# Tuning a minibinder against a LytTR family regulator

The target is a LytTR family transcriptional regulator from Bacteroidota.

Target sequence: MLIPASTSSASDASDSVLQLYFRGSRQHVFQASDLVCLQGDGNYTWLHWRNRPSIIMPKTLKQLAGMLPADGFVRVHRNSIVNCEYIERVERLKTGLGAIHLLNGTVVPVSRRRWEVISELLCNA

Starting binder: SLVEEYVEKFEEIVALKGELSPDELILKMNEAFKEGKRKIKEAGLPEENINMILQYYSYFLNLIQ

A model of the two together, with the target as the first chain:
């Protein structure tokens, strides 16, 4: 975590703080830097955290995408969003599809439509 | 019903609060949800049943934290 003013609260105006609602519960505040990726599964979405168990929310990937910070998260597939900070490497498969290897060992497919944008983004980082 | 069965499983898991860490409870909740989803699909039941189980999952998850 490279943001010195915010460790466990949303007291800083930084884009690294994420606020999410669980259905039937009060608002929860999360560090966006701890969210590794989101994977949609029908009408619900798995949130995969850095060093915590994943949780599933009764929200679509599209709904959750609208709640993420403007920077740092990239939609790589119709059912997957990844945090750029956790990308270890990106490869082009022999089939012509892309794959993103995350630091937690997860491999996420990249759609053909999004390959060019994602490869350029990572080449400029 | 399968929905009632898995709601009871969530209640049993939450009852272990204080004996198990919150992360351990969440892992048990995730396994119960995955099993319930699988059972509902195998039975050919409507997707609404999975949504109902997920609503209770969310409710009990809040009690763990």
């Amino acid at each position: 975590m490279l943001i010195p003013a915010s460790t466990s609260s949303a007291s800083d105006a930084s884009d690294s703080v994420l606020q999410l609602y669980f259905r039937g519960s009060r608002q929860h505040v999360f560090q966006a830097s701890d969210l590794v990726c989101l994977q949609g599964d029908g009408n619900y979405t798995w949130l995969h955290w850095r060093n915590r168990p994943s949780i599933i929310m009764p929200k679509t990937l599209k709904q959750l995408a609208g709640m993420l910070p403007a920077d740092g998260f990239v939609r790589v597939h119709r059912n997957s969003i990844v945090n750029c900070e956790y990308i270890e490497r990106v490869e082009r498969l022999k089939t012509g599809l892309g794959a993103i290897h995350l630091l937690n060992g997860t491999v996420v497919p990249v759609s053909r439509r999004r390959w060019e944008v994602i490869s350029e983004l990572l080449c400029n980082a | 019903s399968l929905v009632e069965e898995y709601v009871e499983k969530f209640e049993e898991i939450v009852a272990l609060k204080g004996e198990l860490s919150p992360d351990e409870l969440i892992l048990k909740m995730n396994e119960a949800f995955k099993e319930g989803k699988r059972k509902i699909k195998e039975a050919g039941l409507p997707e609404e049943n999975i949504n109902m189980i997920l609503q209770y999952y969310s409710y009990f998850l809040n009690l763990i934290q």

Every structure and effect described here comes from computational prediction, not measurement.

## The helices facing the target's strands and loops

The binder carrying L54K is predicted to bind far worse than the template, meaning the best design so far, here the starting sequence. Binder Leu54 lies against the target's Tyr44, Ile56 and Pro58, whereas the lysine variant cannot be placed reliably. This largely nonpolar patch probably resists burying a charge.

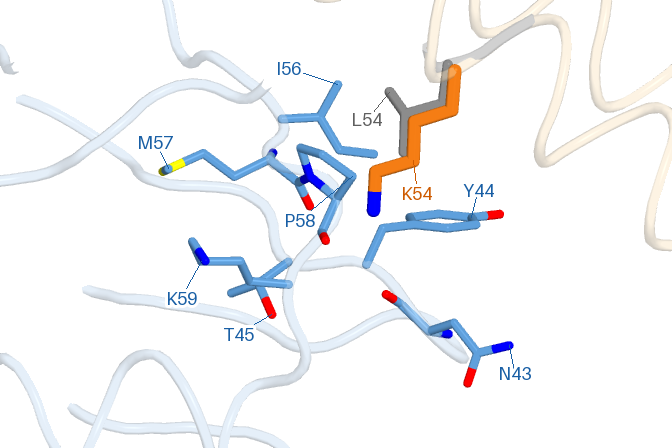
L54K overlaid on the template's pose, with the old side chain gray, the new one orange and target residues, including Tyr44, Ile56 and Pro58, blue. Each close-up shows one of several predicted models, with close polar atoms joined by dashes; the text follows the consensus of the predictions, so the two can differ.

For this binder, I50W+L54A+Q55G hinders predicted binding. In the template, Ile50 and Leu54 both touch target Tyr44, and Gln55 hydrogen-bonds to target Arg23. The variant's placement is uncertain, and either added bulk or trimmed side chains could be responsible.

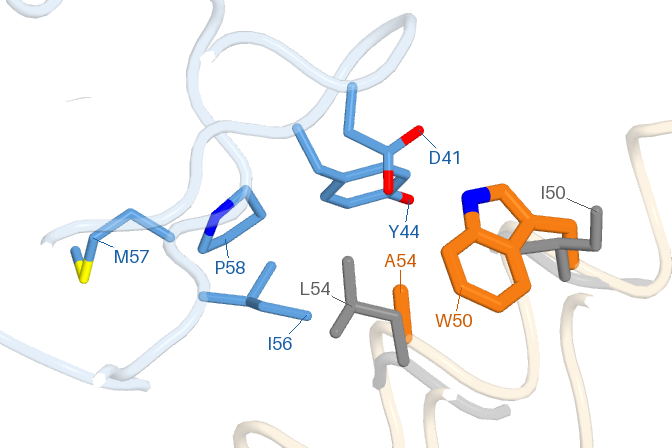
L54A and I50W near target Tyr44, Ile56 and Pro58.

Compared with the template, D23V produces much looser modelled binding. Binder Asp23 forms a salt bridge with target Arg52 and touches the adjacent Pro53. Valine cannot pair with that charge, which may be why no dependable complex emerges.

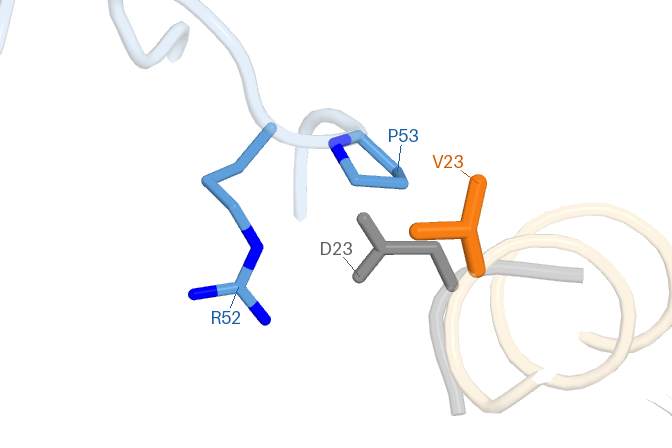
D23V overlaid on the template's pose beside target Arg52 and Pro53.

If the binder takes on D23H+K34L+L61Y, its engagement is expected to be impaired. The original residues meet the target's Arg52, Trp46 and Ile55, respectively, and the new contacts are unresolved. Losing the aspartate again is a plausible cause, though not an isolated one.

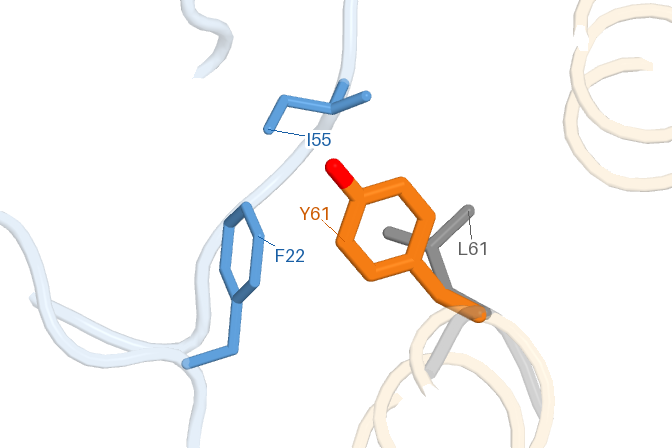
L61Y overlaid on the template's pose near target Phe22 and Ile55.

In silico, the K37L+Q55W+Y57E variant's affinity declines sharply, and its binding position is unclear. Binder Lys37 makes a salt bridge to target Asp41 and a hydrogen bond to target Tyr44, which leucine cannot reproduce. The other mutations replace the hydrogen-bond partner of target Arg23 and put a charge where binder Tyr57 covers target Ile56. Any of these could contribute.

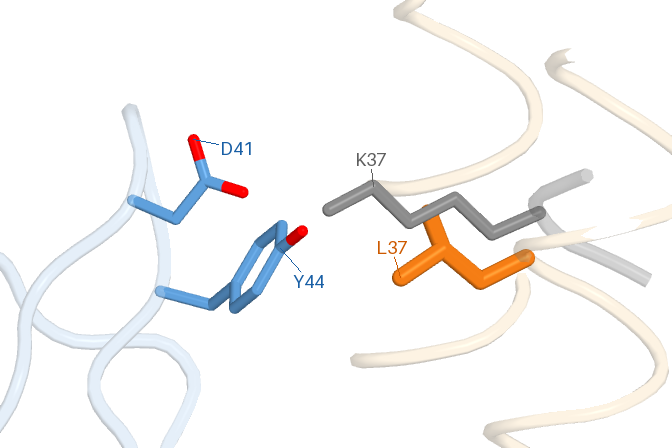
K37L beside target Asp41 and Tyr44.

The binder carrying L54V far outperforms the template in predicted binding. Valine keeps leucine's contacts with target Tyr44 and Pro58 but gives up Ile56, while binder Ser58 gains contact with target Pro58. A shorter side chain that is still nonpolar may let the helix settle more snugly. This variant becomes the template.

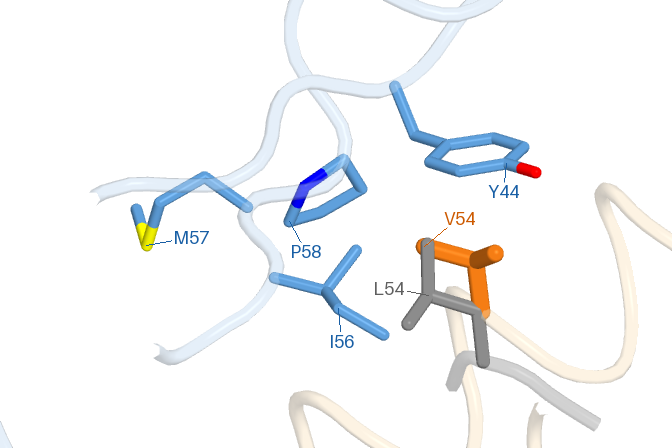
L54V among target Tyr44, Ile56 and Pro58.

## The aromatic patch and the C-terminal end

For this binder, F33L greatly hinders predicted binding. Binder Phe33 nestles among the target's Tyr44, Trp46 and Ile56, and the variant finds no convincing fit. Leucine is also hydrophobic, so the ring's size and flat face probably matter.

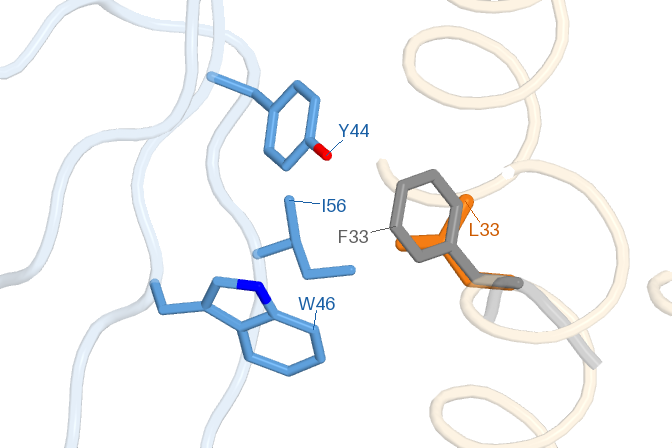
F33L overlaid on the template's pose at target Tyr44, Trp46 and Ile56.

L61F produces tighter modelled binding than the template. Both side chains touch target Phe22 and Ile55, but binder Tyr59 now reaches target Arg23, and binder Asn62 hydrogen-bonds to target His28. The benefit may come partly through these neighbors. L61F is carried forward.

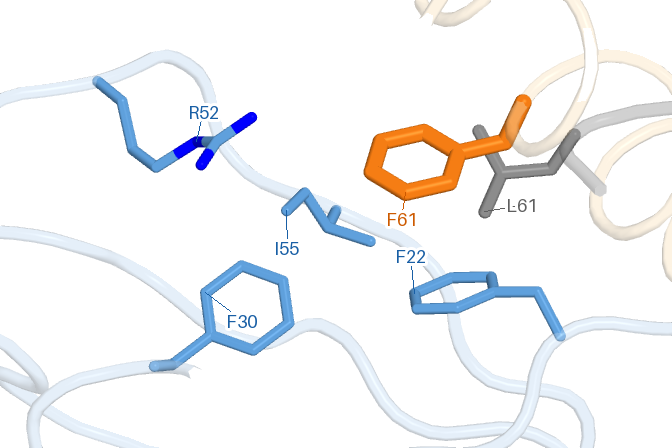
L61F near target Phe22, Phe30 and Ile55.

If the binder takes on Q65L, its engagement is expected to be preserved. Glutamine and leucine both rest against target His28, so the more hydrophobic residue finds no new partner. The template keeps Gln65.

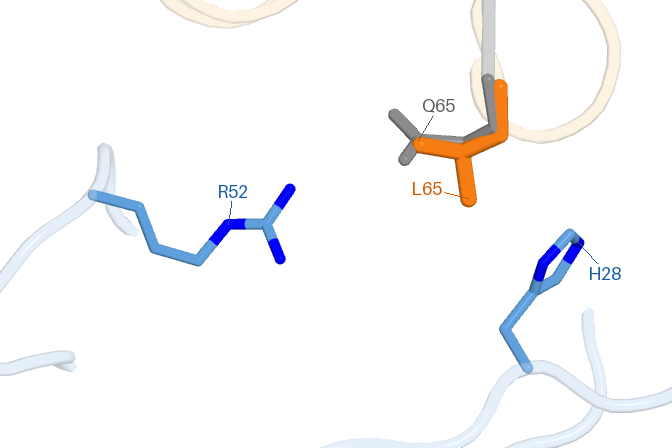
Q65L near target His28 and Arg52.

The computed affinity of N30M+K37T+Y57L falls steeply, with no trustworthy bound arrangement. Binder Asn30 touches target Trp46 and hydrogen-bonds to the backbone of target Ser54, a bond methionine is ill suited to make. Threonine lacks Lys37's charge for target Asp41, and leucine removes the ring over target Ile56. Their separate costs are unknown.

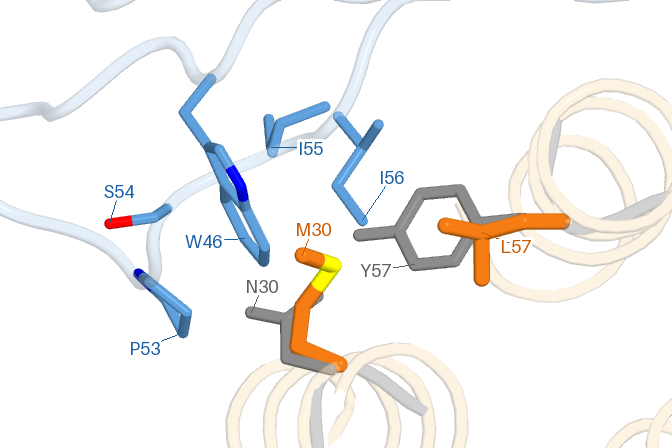
N30M and Y57L overlaid on the template's pose near target Trp46, Ser54 and Ile56.

The binder carrying F33L, now alongside Phe61, falls far short of the template in predicted binding. This time its contacts can be read: leucine still touches target Trp46 and Ile56 but misses Tyr44. That suggests phenylalanine is valuable because it spans the whole patch.

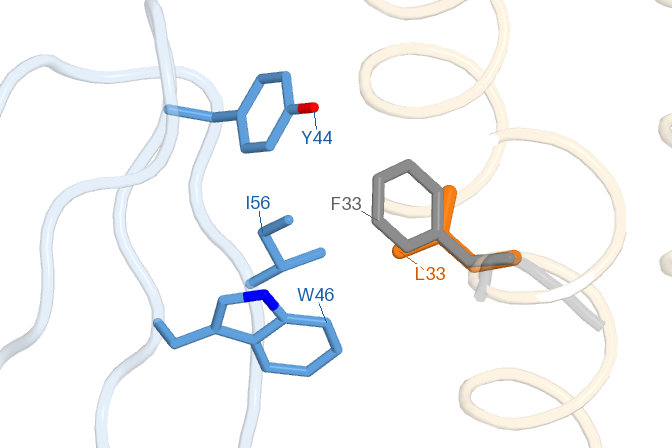
F33L against target Tyr44, Trp46 and Ile56.

## Around the target's Arg23 loop and along the helices

For this binder, S58L severely hinders modelled binding. The template's Ser58 hydrogen-bonds to the backbone of target Arg23 and touches target Pro58. Leucine has no hydroxyl and may crowd this spot, consistent with the variant's uncertain placement.

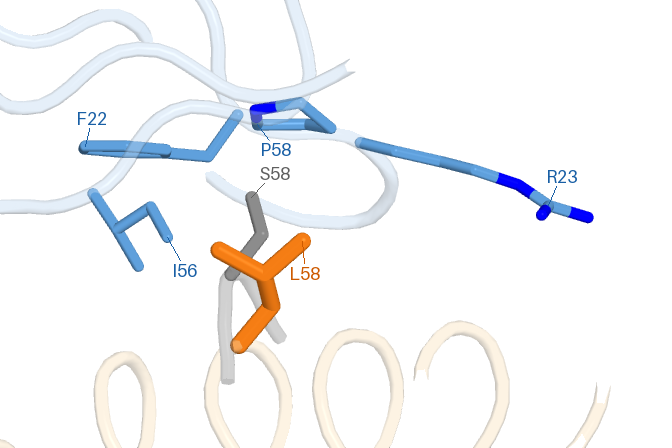
S58L near target Phe22, Arg23 and Pro58.

P22V produces predicted binding equivalent to the template's. Neither proline nor valine at this binder position keeps in contact with the target, which probably explains the indifference. The mutation is not retained.

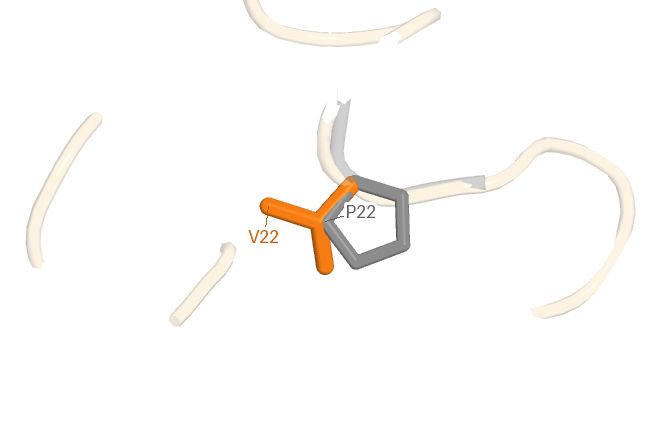
P22V, with no target residue close enough to draw.

If the binder takes on S1N+E47K+Q55K, its engagement is expected to weaken. Binder positions 1 and 47 make no lasting target contact before or after, while position 55 shifts from target Pro58 to Arg23. Lysine beside arginine could be repulsive, but the accompanying mutations prevent a firm assignment.

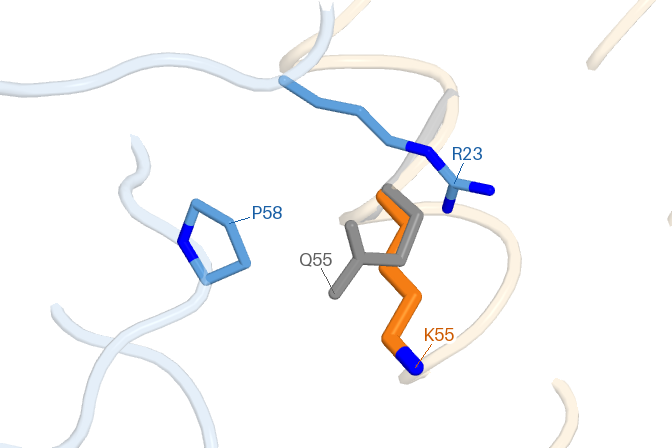
Q55K near target Arg23 and Pro58.

In silico, the D23L+F33Y+Q55M variant's affinity drops far below the template's, and its contacts cannot be established. In this template, Asp23 touches only target Pro53, and Gln55 leans on target Pro58. Both lose their polar groups, while tyrosine adds a hydroxyl that the target's aromatic patch may not accommodate. No single mutation can be blamed.

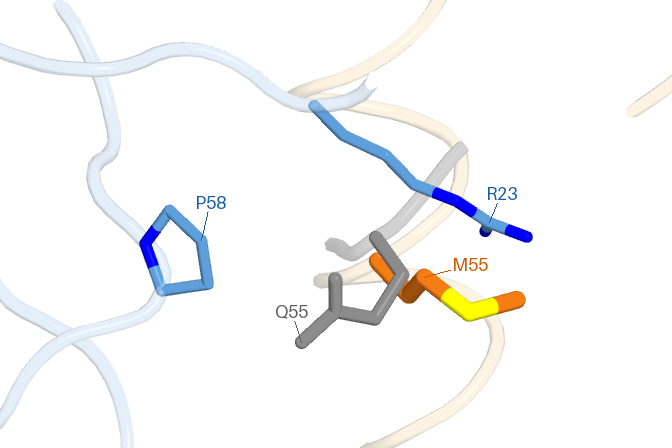
Q55M overlaid on the template's pose near target Arg23 and Pro58.

The binder carrying K34H is predicted to underperform the template by a wide margin. Binder Lys34 lies along target Trp46, while the histidine variant has no well-defined docking position. Lysine's long, flexible chain and positive charge probably suit the indole ring better than a short, mostly neutral histidine does.

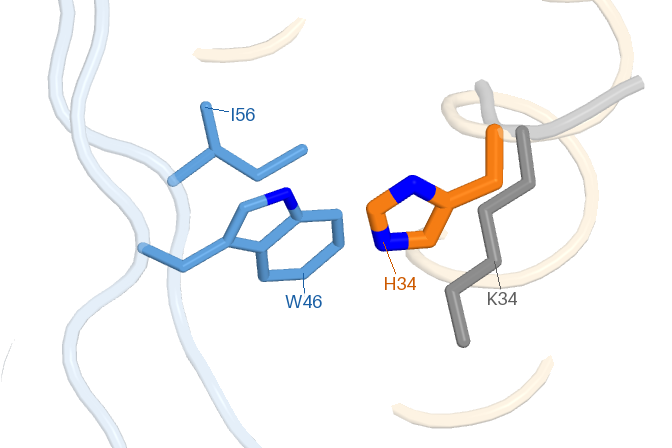
K34H overlaid on the template's pose near target Trp46 and Ile56.

## The binder's tail and the target's His28

For this binder, N62H is neutral for predicted binding. Binder Asn62 hydrogen-bonds to target His28, whereas histidine bonds to the backbone of target Gly24 and touches both it and Ser25. The exchange appears even, and Asn62 stays.

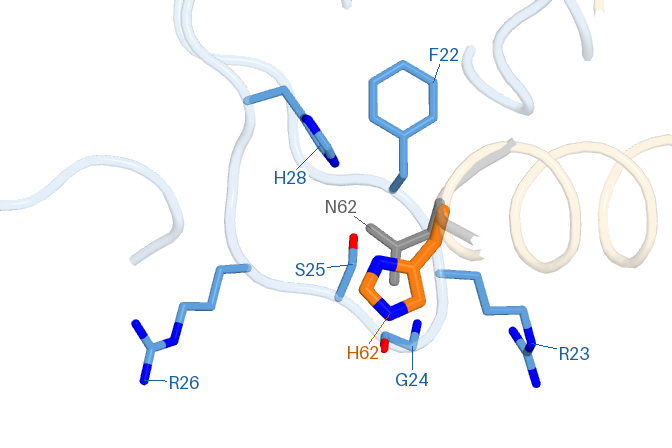
N62H near target Gly24, Ser25 and His28.

Compared with the template, E11K+F61L+Q65L produces tighter computed binding. Binder position 11 has no persistent target contact in either form. The restored Leu61 keeps target Phe22 and Ile55, and Leu65 reaches target Phe22 as well as His28. Elsewhere, binder Asp23 regains its salt bridge with target Arg52, and binder Tyr57 hydrogen-bonds to the backbone of target Ile56. Binder Val54 loses a contact with Ile56 that it makes in the Phe61 template.

Since Q65L alone is neutral and L61F helps in an earlier background, these mutations may depend on one another. Perhaps a smaller residue at 61 leaves room for Leu65, although a role for E11K cannot be excluded. All three are carried forward.

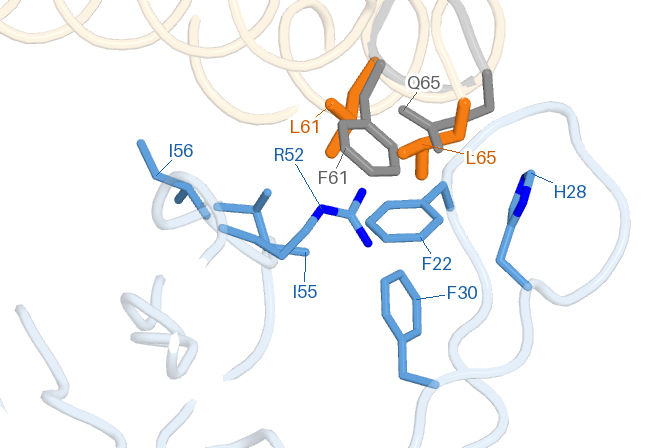
F61L and Q65L near target Phe22, His28 and Ile55.

If the binder takes on L65F, its engagement is expected to stay about the same. The ring keeps target Phe22 and His28 and adds Phe30, but binder Asp23 loses its salt bridge with target Arg52. The gain and loss may cancel, and the template keeps Leu65.

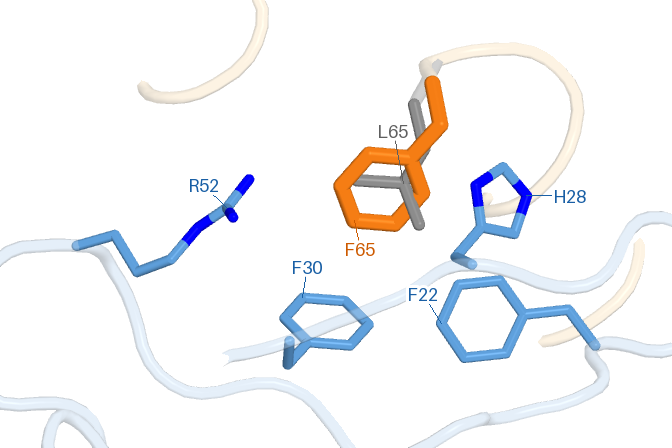
L65F near target Phe22, His28 and Phe30.

## The whole interface

The best variant overall carries E11K+L54V+Q65L and is predicted to bind far better than the starting binder.

Final sequence: SLVEEYVEKFKEIVALKGELSPDELILKMNEAFKEGKRKIKEAGLPEENINMIVQYYSYFLNLIL

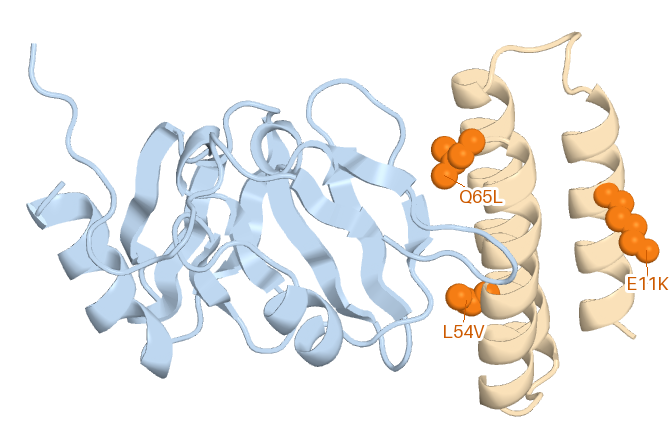
The final complex, with the target pale blue, the binder pale orange and the E11K, L54V and Q65L side chains as orange spheres.

The predictions favor a closely fitted nonpolar center, with binder Phe33 spanning the target's Tyr44, Trp46 and Ile56, and a compact Val54 against target Tyr44 and Pro58. The binder's Ile26 and Leu27 cover target Pro53, though neither is varied. Near target Phe22 and His28, the preferred combination has leucines at binder positions 61 and 65, while positions 62 and 65 tolerate some substitution.

Around this center, the predictions favor keeping the binder's small, hydrogen-bonding Ser58 by the target's Arg23 backbone, Lys34 along target Trp46, and an acidic Asp23 near target Arg52. Binder Asn30, Lys37 and Tyr57 supply polar links to the target's Ser54, Asp41 and Ile56, respectively, although they are tested only in combinations. The clearest things to avoid in the binder are a positive charge at 54, leucine in place of the ring at 33, a bulky nonpolar residue at 58, histidine at 34 and loss of the acid at 23.